Mutational analysis of a nanobody designed against the S1-like domain of eIF1A

The target is the S1-like domain of eukaryotic translation initiation factor 1A from Dictyostelium discoideum.

Target sequence: QKRELQFKEEGQEYAQVLRMLGNGRLEASCFDGEKRLCHISGRLRKKEWINNGDIILIQLRDYQNDKADVILRYN

Starting nanobody sequence, numbered sequentially: ELQLVESGGGLVQAGGSLTVSCAASGSTISDYTLGWSRQAPGKERELVAEIDEDSYTDYADTVKGRFTISRDNAKNTLYLQMNSLKPEDTAMYYCAAWRVDLDRLRRIEYWGQGTQVTVSG

Predicted starting complex, target first:
Amino acid sequence: QKRELQFKEEGQEYAQVLRMLGNGRLEASCFDGEKRLCHISGRLRKKEWINNGDIILIQLRDYQNDKADVILRYN
Amino acid sequence: ELQLVESGGGLVQAGGSLTVSCAASGSTISDYTLGWSRQAPGKERELVAEIDEDSYTDYADTVKGRFTISRDNAKNTLYLQMNSLKPEDTAMYYCAAWRVDLDRLRRIEYWGQGTQVTVSG
Repeated sequence: QKRELQFKEEGQEYAQVLRMLGNGRLEASCFDGEKRLCHISGRLRKKEWINNGDIILIQLRDYQNDKADVILRYN
Repeated sequence: ELQLVESGGGLVQAGGSLTVSCAASGSTISDYTLGWSRQAPGKERELVAEIDEDSYTDYADTVKGRFTISRDNAKNTLYLQMNSLKPEDTAMYYCAAWRVDLDRLRRIEYWGQGTQVTVSG
């Protein structure tokens, strides 16, 4: 249940969930100052309950800066 | 490793339709988000459409209502149906697949080499 602390790596960023959008998507305010539409994989949706205000780790996309993919939720 | 090969590009008249396909090999596409991106000469690459492992879709505003992305996991194939084509849709179209590896905590992605779509008239 308890997860080891995961620091961001190159190409990743911390973010706070602003709102859940349904259909595996959420909007997040990212610590680099950007607002992004983030996709939550089906596997992650089955393992974690992500809500507004949660802190998450995201993977940035190379050529589409306004979107990202959720890697994990911090407790 | 997942390998992706696009096909079905070609020359088409404005207002016409075309389907491009992306055949995957080396692994099943079942656990991947799949997408089509395009790049015209002198322009940045643009995500056109994506479809996740649960078949939820998202489209660029420039193609909504005209393009339809679909996946056939049994055939390990991704499709893009393009209707009402315009000259500005002319581009190299690339297939991509990505997923988040929950053990390694990073995104894994693969790209095809592209198929050219040219819309004249």

All structures, and all gains, losses and neutral effects described here, are computational estimates rather than measurements.

In step 1, after Glu53Arg/Leu102Val, the binder is predicted to lose affinity relative to the starting design, which remains the running best. Binder Glu53, in CDR2, lies against target Ser41 and Gly42 and hydrogen-bonds to the Gly42 backbone, while Leu102, in CDR3, rests on target Arg43 and Leu44. The mutant cannot be placed reliably on the target, so its contacts offer no explanation.

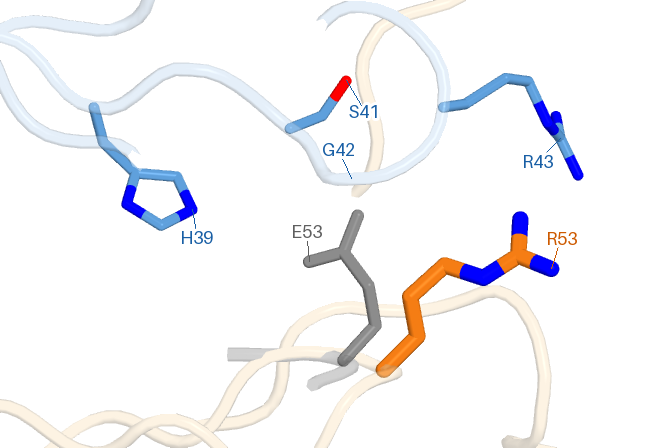
Glu53Arg, with the old side chain in gray, the new one in orange and target His39, Ser41, Gly42 and Arg43 in blue. Dashes in these pictures mark polar contacts in a single prediction; some don't hold up in repeat predictions, and the text doesn't count them.

Carrying Val100Ile/Arg107Gln, the binder of step 2 is predicted to bind better than the running best. In CDR3, Val100 touches only target Ile71, whereas the larger isoleucine also reaches Gln59 and Asp69. Binder Arg107 forms a salt bridge with target Asp69 but sits close to the positive Arg61; glutamine gives up both and stays against Gln59. Fuller packing, relief of repulsion or both may account for the gain. Both mutations are carried forward.

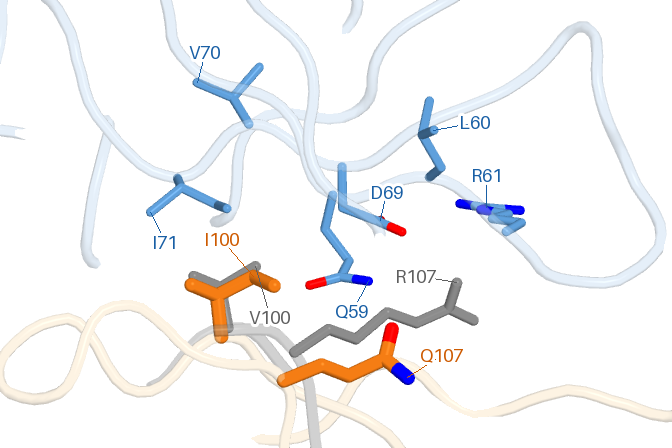
Val100Ile/Arg107Gln with target Gln59, Arg61, Asp69 and Ile71.

Engineered into the running best in step 3, Tyr56Phe/Trp98Pro loosens predicted binding. In CDR2, Phe56 keeps the tyrosine's contact with target Asn23 and adds Arg25. In CDR3, Trp98 only grazes target Arg61 and Asp69, and proline makes no lasting contact. Binder Asp52 also loses its hydrogen bond to target His39. The tryptophan may help shape its loop, although the two effects cannot be separated.

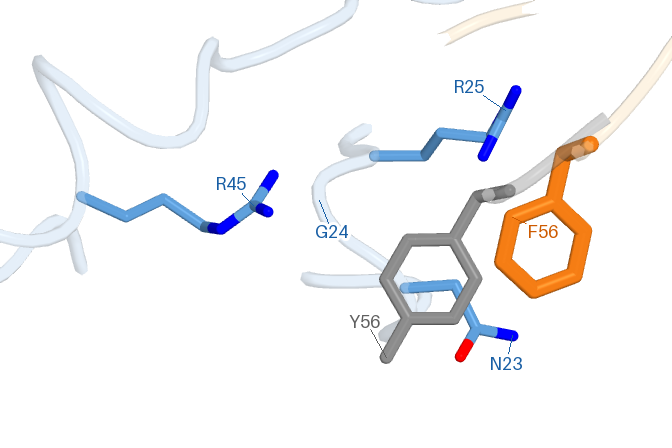
Tyr56Phe with target Asn23, Gly24, Arg25 and Arg45.

In step 4, the binder bearing Glu50Trp/Arg99Asp is expected to stick to the target far worse than the running best. Binder Glu50, in CDR2, forms salt bridges with target Arg61 and Lys67; tryptophan lies against Arg25, His39 and Arg61 but cannot balance their charge. In CDR3, Asp99 replaces a repulsion from target Arg43 with a salt bridge, while neighboring Ile100 loses target Gln59 and Asp69. The lost acid and packing plausibly outweigh the new ion pair.

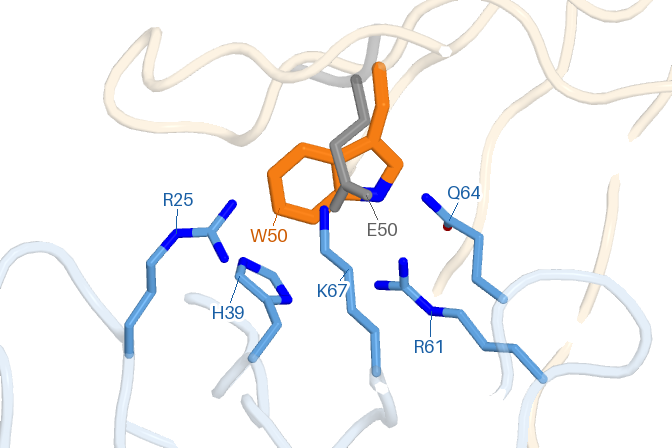
Glu50Trp with target Arg25, His39, Arg61 and Lys67.

Step 5 compares Trp98Ala/Gln107Ser with the running best, and the computed outcome is negative for binding. Binder Ala98 lacks the tryptophan's marginal contacts with target Arg61 and Asp69, and Ser107 still meets target Gln59. These small differences explain little, though shrinking both side chains may leave CDR3 less well supported.

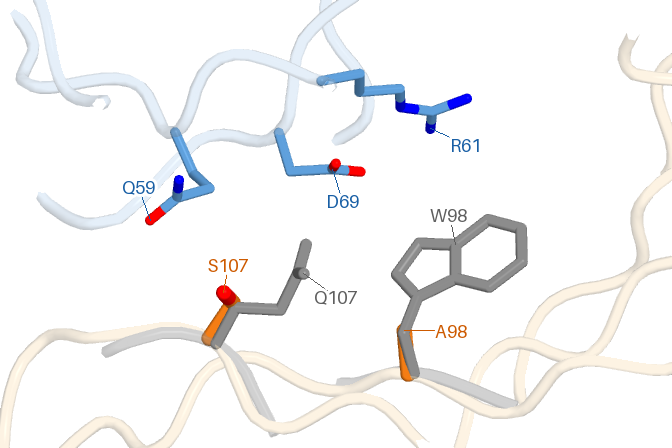
Trp98Ala/Gln107Ser with target Gln59, Arg61 and Asp69.

In step 6, Ile100Phe/Leu102Glu is predicted to hinder binding. Binder Phe100 retains target Ile71 but loses Gln59 and Asp69. Glu102 exchanges the leucine's packing against target Arg43 and Leu44 for salt bridges with Arg43 and Lys47. Nearby, binder Leu105 loses its contact with target Ile71 and its backbone hydrogen bond to Gln12. This surface seems better served by well-fitting aliphatic side chains than by a ring and an added charge.

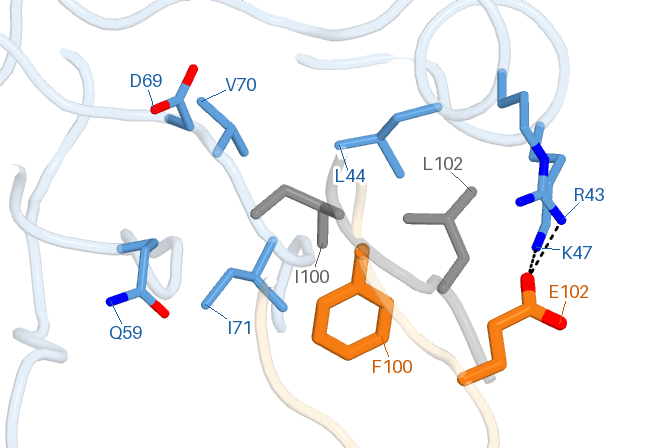
Ile100Phe/Leu102Glu with target Arg43, Leu44, Lys47, Gln59, Asp69 and Ile71.

After Thr33Glu/Asp52Thr in step 7, the binder shows about the same predicted affinity as the running best. In CDR1, Thr33 scarcely reaches target His39, whereas glutamate hydrogen-bonds to it and pairs with Arg61, at the price of approaching the acidic Asp69. Binder Thr52 stays against target His39 but lacks the aspartate's hydrogen bond. Gains and losses appear to cancel, and neither mutation is kept.

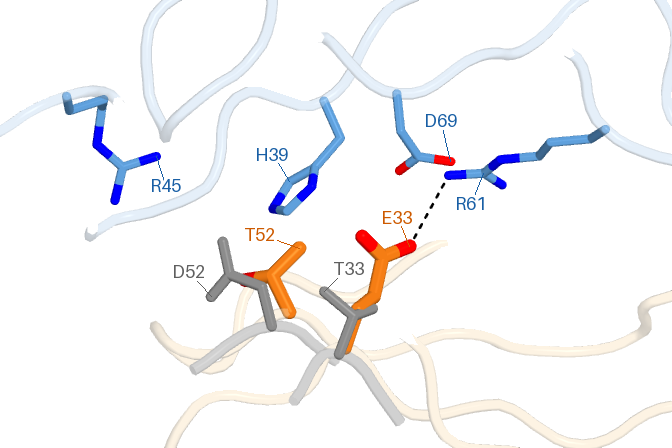
Thr33Glu/Asp52Thr with target His39, Arg45, Arg61 and Asp69.

Carrying Glu53Asn/Asp54Tyr, the binder of step 8 is modelled as binding worse than the running best. Binder Asn53 only brushes target His39 and Gly42. Tyr54 takes over hydrogen bonding to the Gly42 backbone, but the aspartate's salt bridge with target Arg45 disappears, as does the bond from binder Asp52 to His39. Removing these acids probably makes CDR2 a poorer match for this basic region.

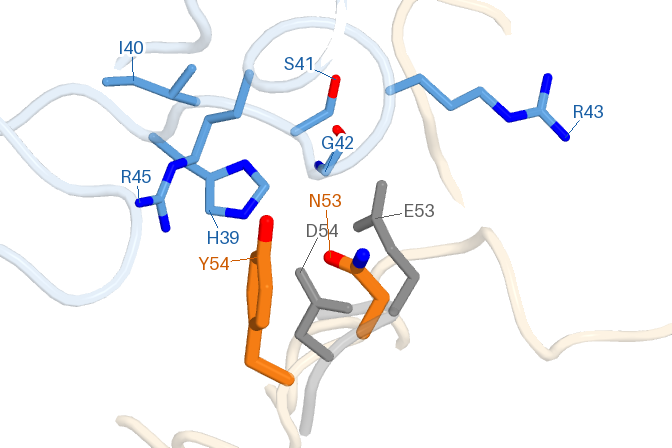
Glu53Asn/Asp54Tyr with target His39, Ser41, Gly42 and Arg45.

Introduced into the running best in step 9, Asp58Ser/Glu109Lys tightens predicted binding. In CDR2, Ser58 holds target Lys67 through a hydrogen bond in place of a salt bridge. In CDR3, Glu109 has no persistent contact, while lysine just reaches target Asp62, whose charge it complements. Elsewhere, binder Asp31 pairs with target Arg43, and binder Asp52 and Tyr56 engage target Arg25, although Glu53 loses some packing. The benefit may thus be partly indirect. Both mutations join the running best.

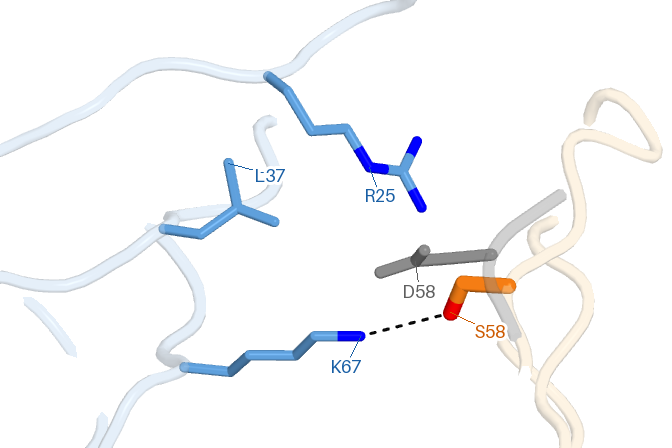
Asp58Ser with target Arg25, Leu37 and Lys67.

In step 10, the binder bearing Glu50Pro/Tyr56Arg is predicted to hold the target far less well than the running best. Binder Pro50 touches target Tyr63 instead of pairing with Arg61. Arg56 leaves target Asn23 and Arg25 for a salt bridge with Asp66, close to the like-charged Lys67. The whole binder shifts, breaking the salt bridges from its Asp31 and Asp52 to target Arg43 and Arg25. This suggests that one or both original residues help to position it.

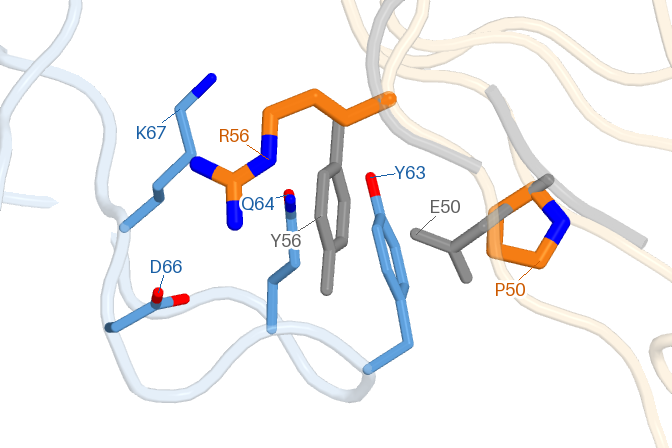
Glu50Pro/Tyr56Arg, with the old binder superimposed on the new pose, beside target Tyr63, Gln64, Asp66 and Lys67.

Step 11 sets Tyr56Asn/Ile108Val against the running best, with an unfavorable computed outcome for binding. Binder Asn56 hydrogen-bonds to the backbone of target Asn23 but lacks the ring's packing against Asn23 and Arg25, and binder Asp52 loses its bond to target His39. CDR3 position 108 makes no stable contact with either side chain. Loss of the ring is the more visible cause, but an effect within the binder is possible.

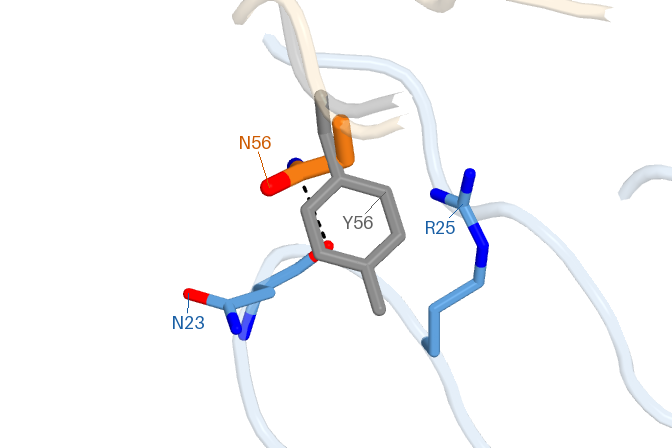
Tyr56Asn with target Asn23 and Arg25.

In step 12, Arg106Asn/Lys109Tyr is expected to hinder binding. In CDR3, Arg106 forms a salt bridge with target Glu9, whereas the short, neutral asparagine finds no regular partner. Binder position 109 trades a faint contact with target Asp62 for one with Tyr63. Contacts from binder Asp31 to target Arg43 and from CDR2 to target Arg25 are partly lost or rearranged. Positive charge here plausibly suits the nearby target acids.

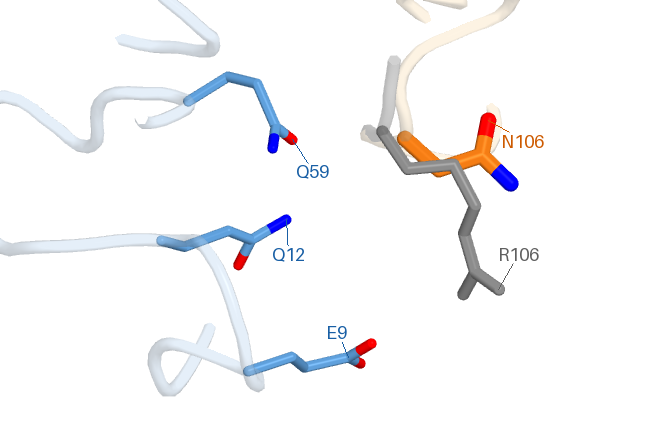
Arg106Asn with target Glu9, Gln12 and Gln59.

After Glu50Ile/Tyr56Phe in step 13, predicted affinity falls below that of the running best. Binder Ile50 rests against target Gln64 and cannot maintain the salt bridge with Arg61. Phe56 keeps target Arg25 but loses Asn23, and binder Asp52 loses its bonds to target Arg25 and His39. Together with steps 4 and 10, this suggests a preference for an acid at position 50.

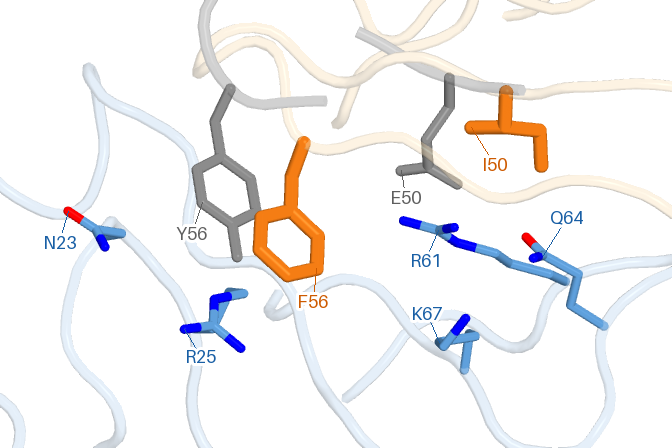
Glu50Ile/Tyr56Phe with target Asn23, Arg25, Arg61 and Gln64.

Carrying Tyr56Gln/Gln107Asn, the binder of step 14 is predicted to bind far worse than the running best. Binder Gln56 touches target Asn23 and hydrogen-bonds to the Gly24 backbone but no longer covers Arg25. Asn107 still meets target Gln59, while binder Asp31 loses its salt bridge with target Arg43. The missing ring may contribute, but the contacts do not fully explain so large a loss.

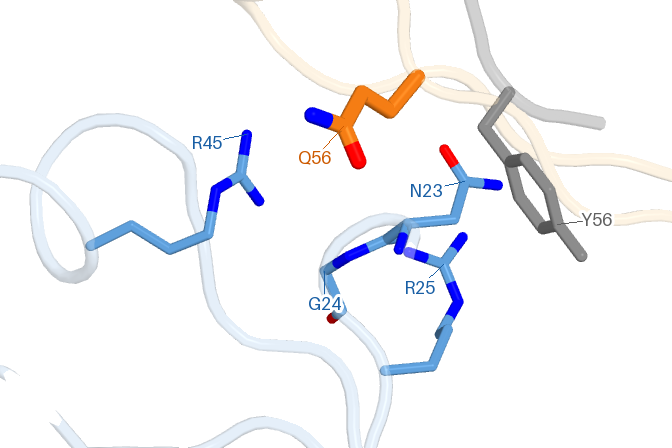
Tyr56Gln with target Asn23, Gly24, Arg25 and Arg45.

Built into the running best in step 15, Glu53Ser/Gln107Asn greatly loosens modelled binding. Binder Ser53 only skims target Gly42, without the glutamate's hydrogen bond, and binder Asp52 and Tyr56 disengage from target Arg25. Asn107 again keeps target Gln59. Its presence in the large losses of both this step and step 14 casts suspicion on it, although its own contact shows no defect.

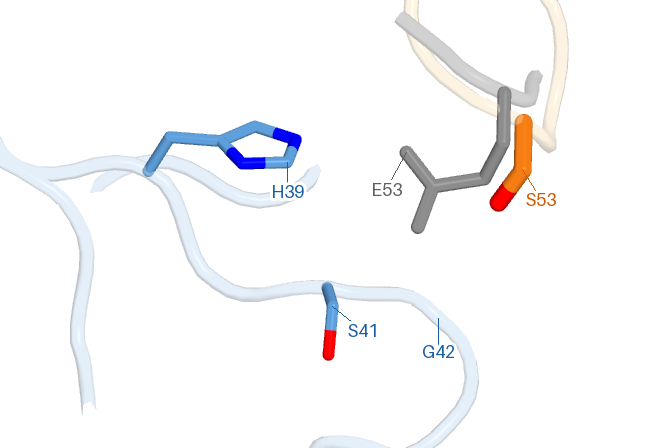
Glu53Ser with target His39, Ser41 and Gly42.

In step 16, the binder bearing Asp103Glu/Lys109Glu is expected to stick far worse than the running best. CDR3 position 103 has no consistent target contact before or after. Binder Glu109 now places a negative charge near target Asp62, and binder Asp52 and Tyr56 again lose target Arg25. Repulsion is a reasonable inference, in keeping with step 9, but Asp103Glu may also contribute.

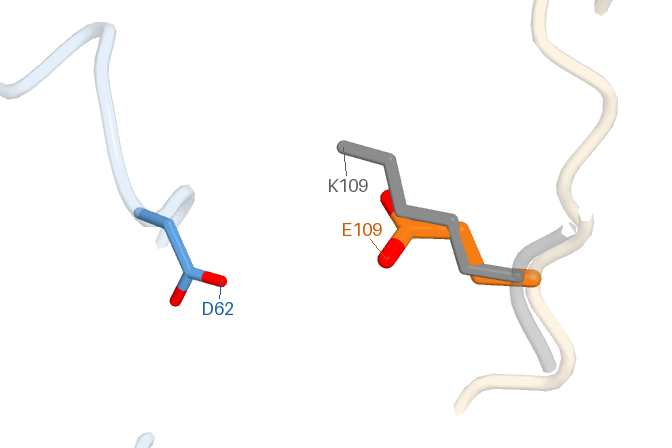
Lys109Glu with target Asp62.

The best design overall is that of step 9, which carries Asp58Ser/Val100Ile/Arg107Gln/Glu109Lys. It is predicted to bind far better than the starting nanobody, and its interface is modelled with confidence.

Final sequence: ELQLVESGGGLVQAGGSLTVSCAASGSTISDYTLGWSRQAPGKERELVAEIDEDSYTSYADTVKGRFTISRDNAKNTLYLQMNSLKPEDTAMYYCAAWRIDLDRLRQIKYWGQGTQVTVSG

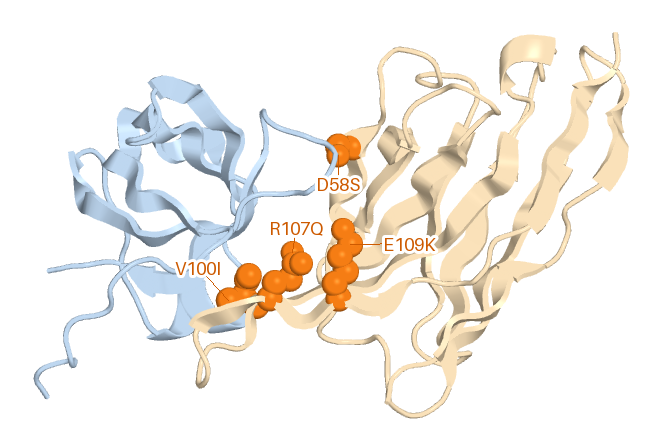
The final complex, with the target in pale blue, the binder in pale orange and the side chains that differ from the start as orange spheres.

Because every step pairs two mutations, preferences at single positions remain inferences. Against the target's basic surface, the predictions favor an acidic CDR2: Glu50 for target Arg61, Asp52 for Arg25 and His39, Glu53 for the Gly42 backbone and Asp54 for Arg45. These are accompanied by binder Tyr56 over target Asn23 and Arg25, a small polar Ser58 at target Lys67, and Asp31 of CDR1 at target Arg43. In CDR3, they favor aliphatic side chains, with Ile100 and Leu105 around target Ile71 and Leu102 against target Arg43 and Leu44, followed by Arg106 for target Glu9, a neutral Gln107 at Gln59 and Lys109 near Asp62. Binder framework residues Arg45 and Trp111 cover target Tyr63.

The predictions disfavor removing the acids at binder positions 50, 53 and 54, replacing Tyr56, Trp98 or Arg106, shortening Gln107, and placing a ring at 100 or an acid at 102 or 109. A new salt bridge is no assurance of better predicted binding when it comes at the cost of existing packing.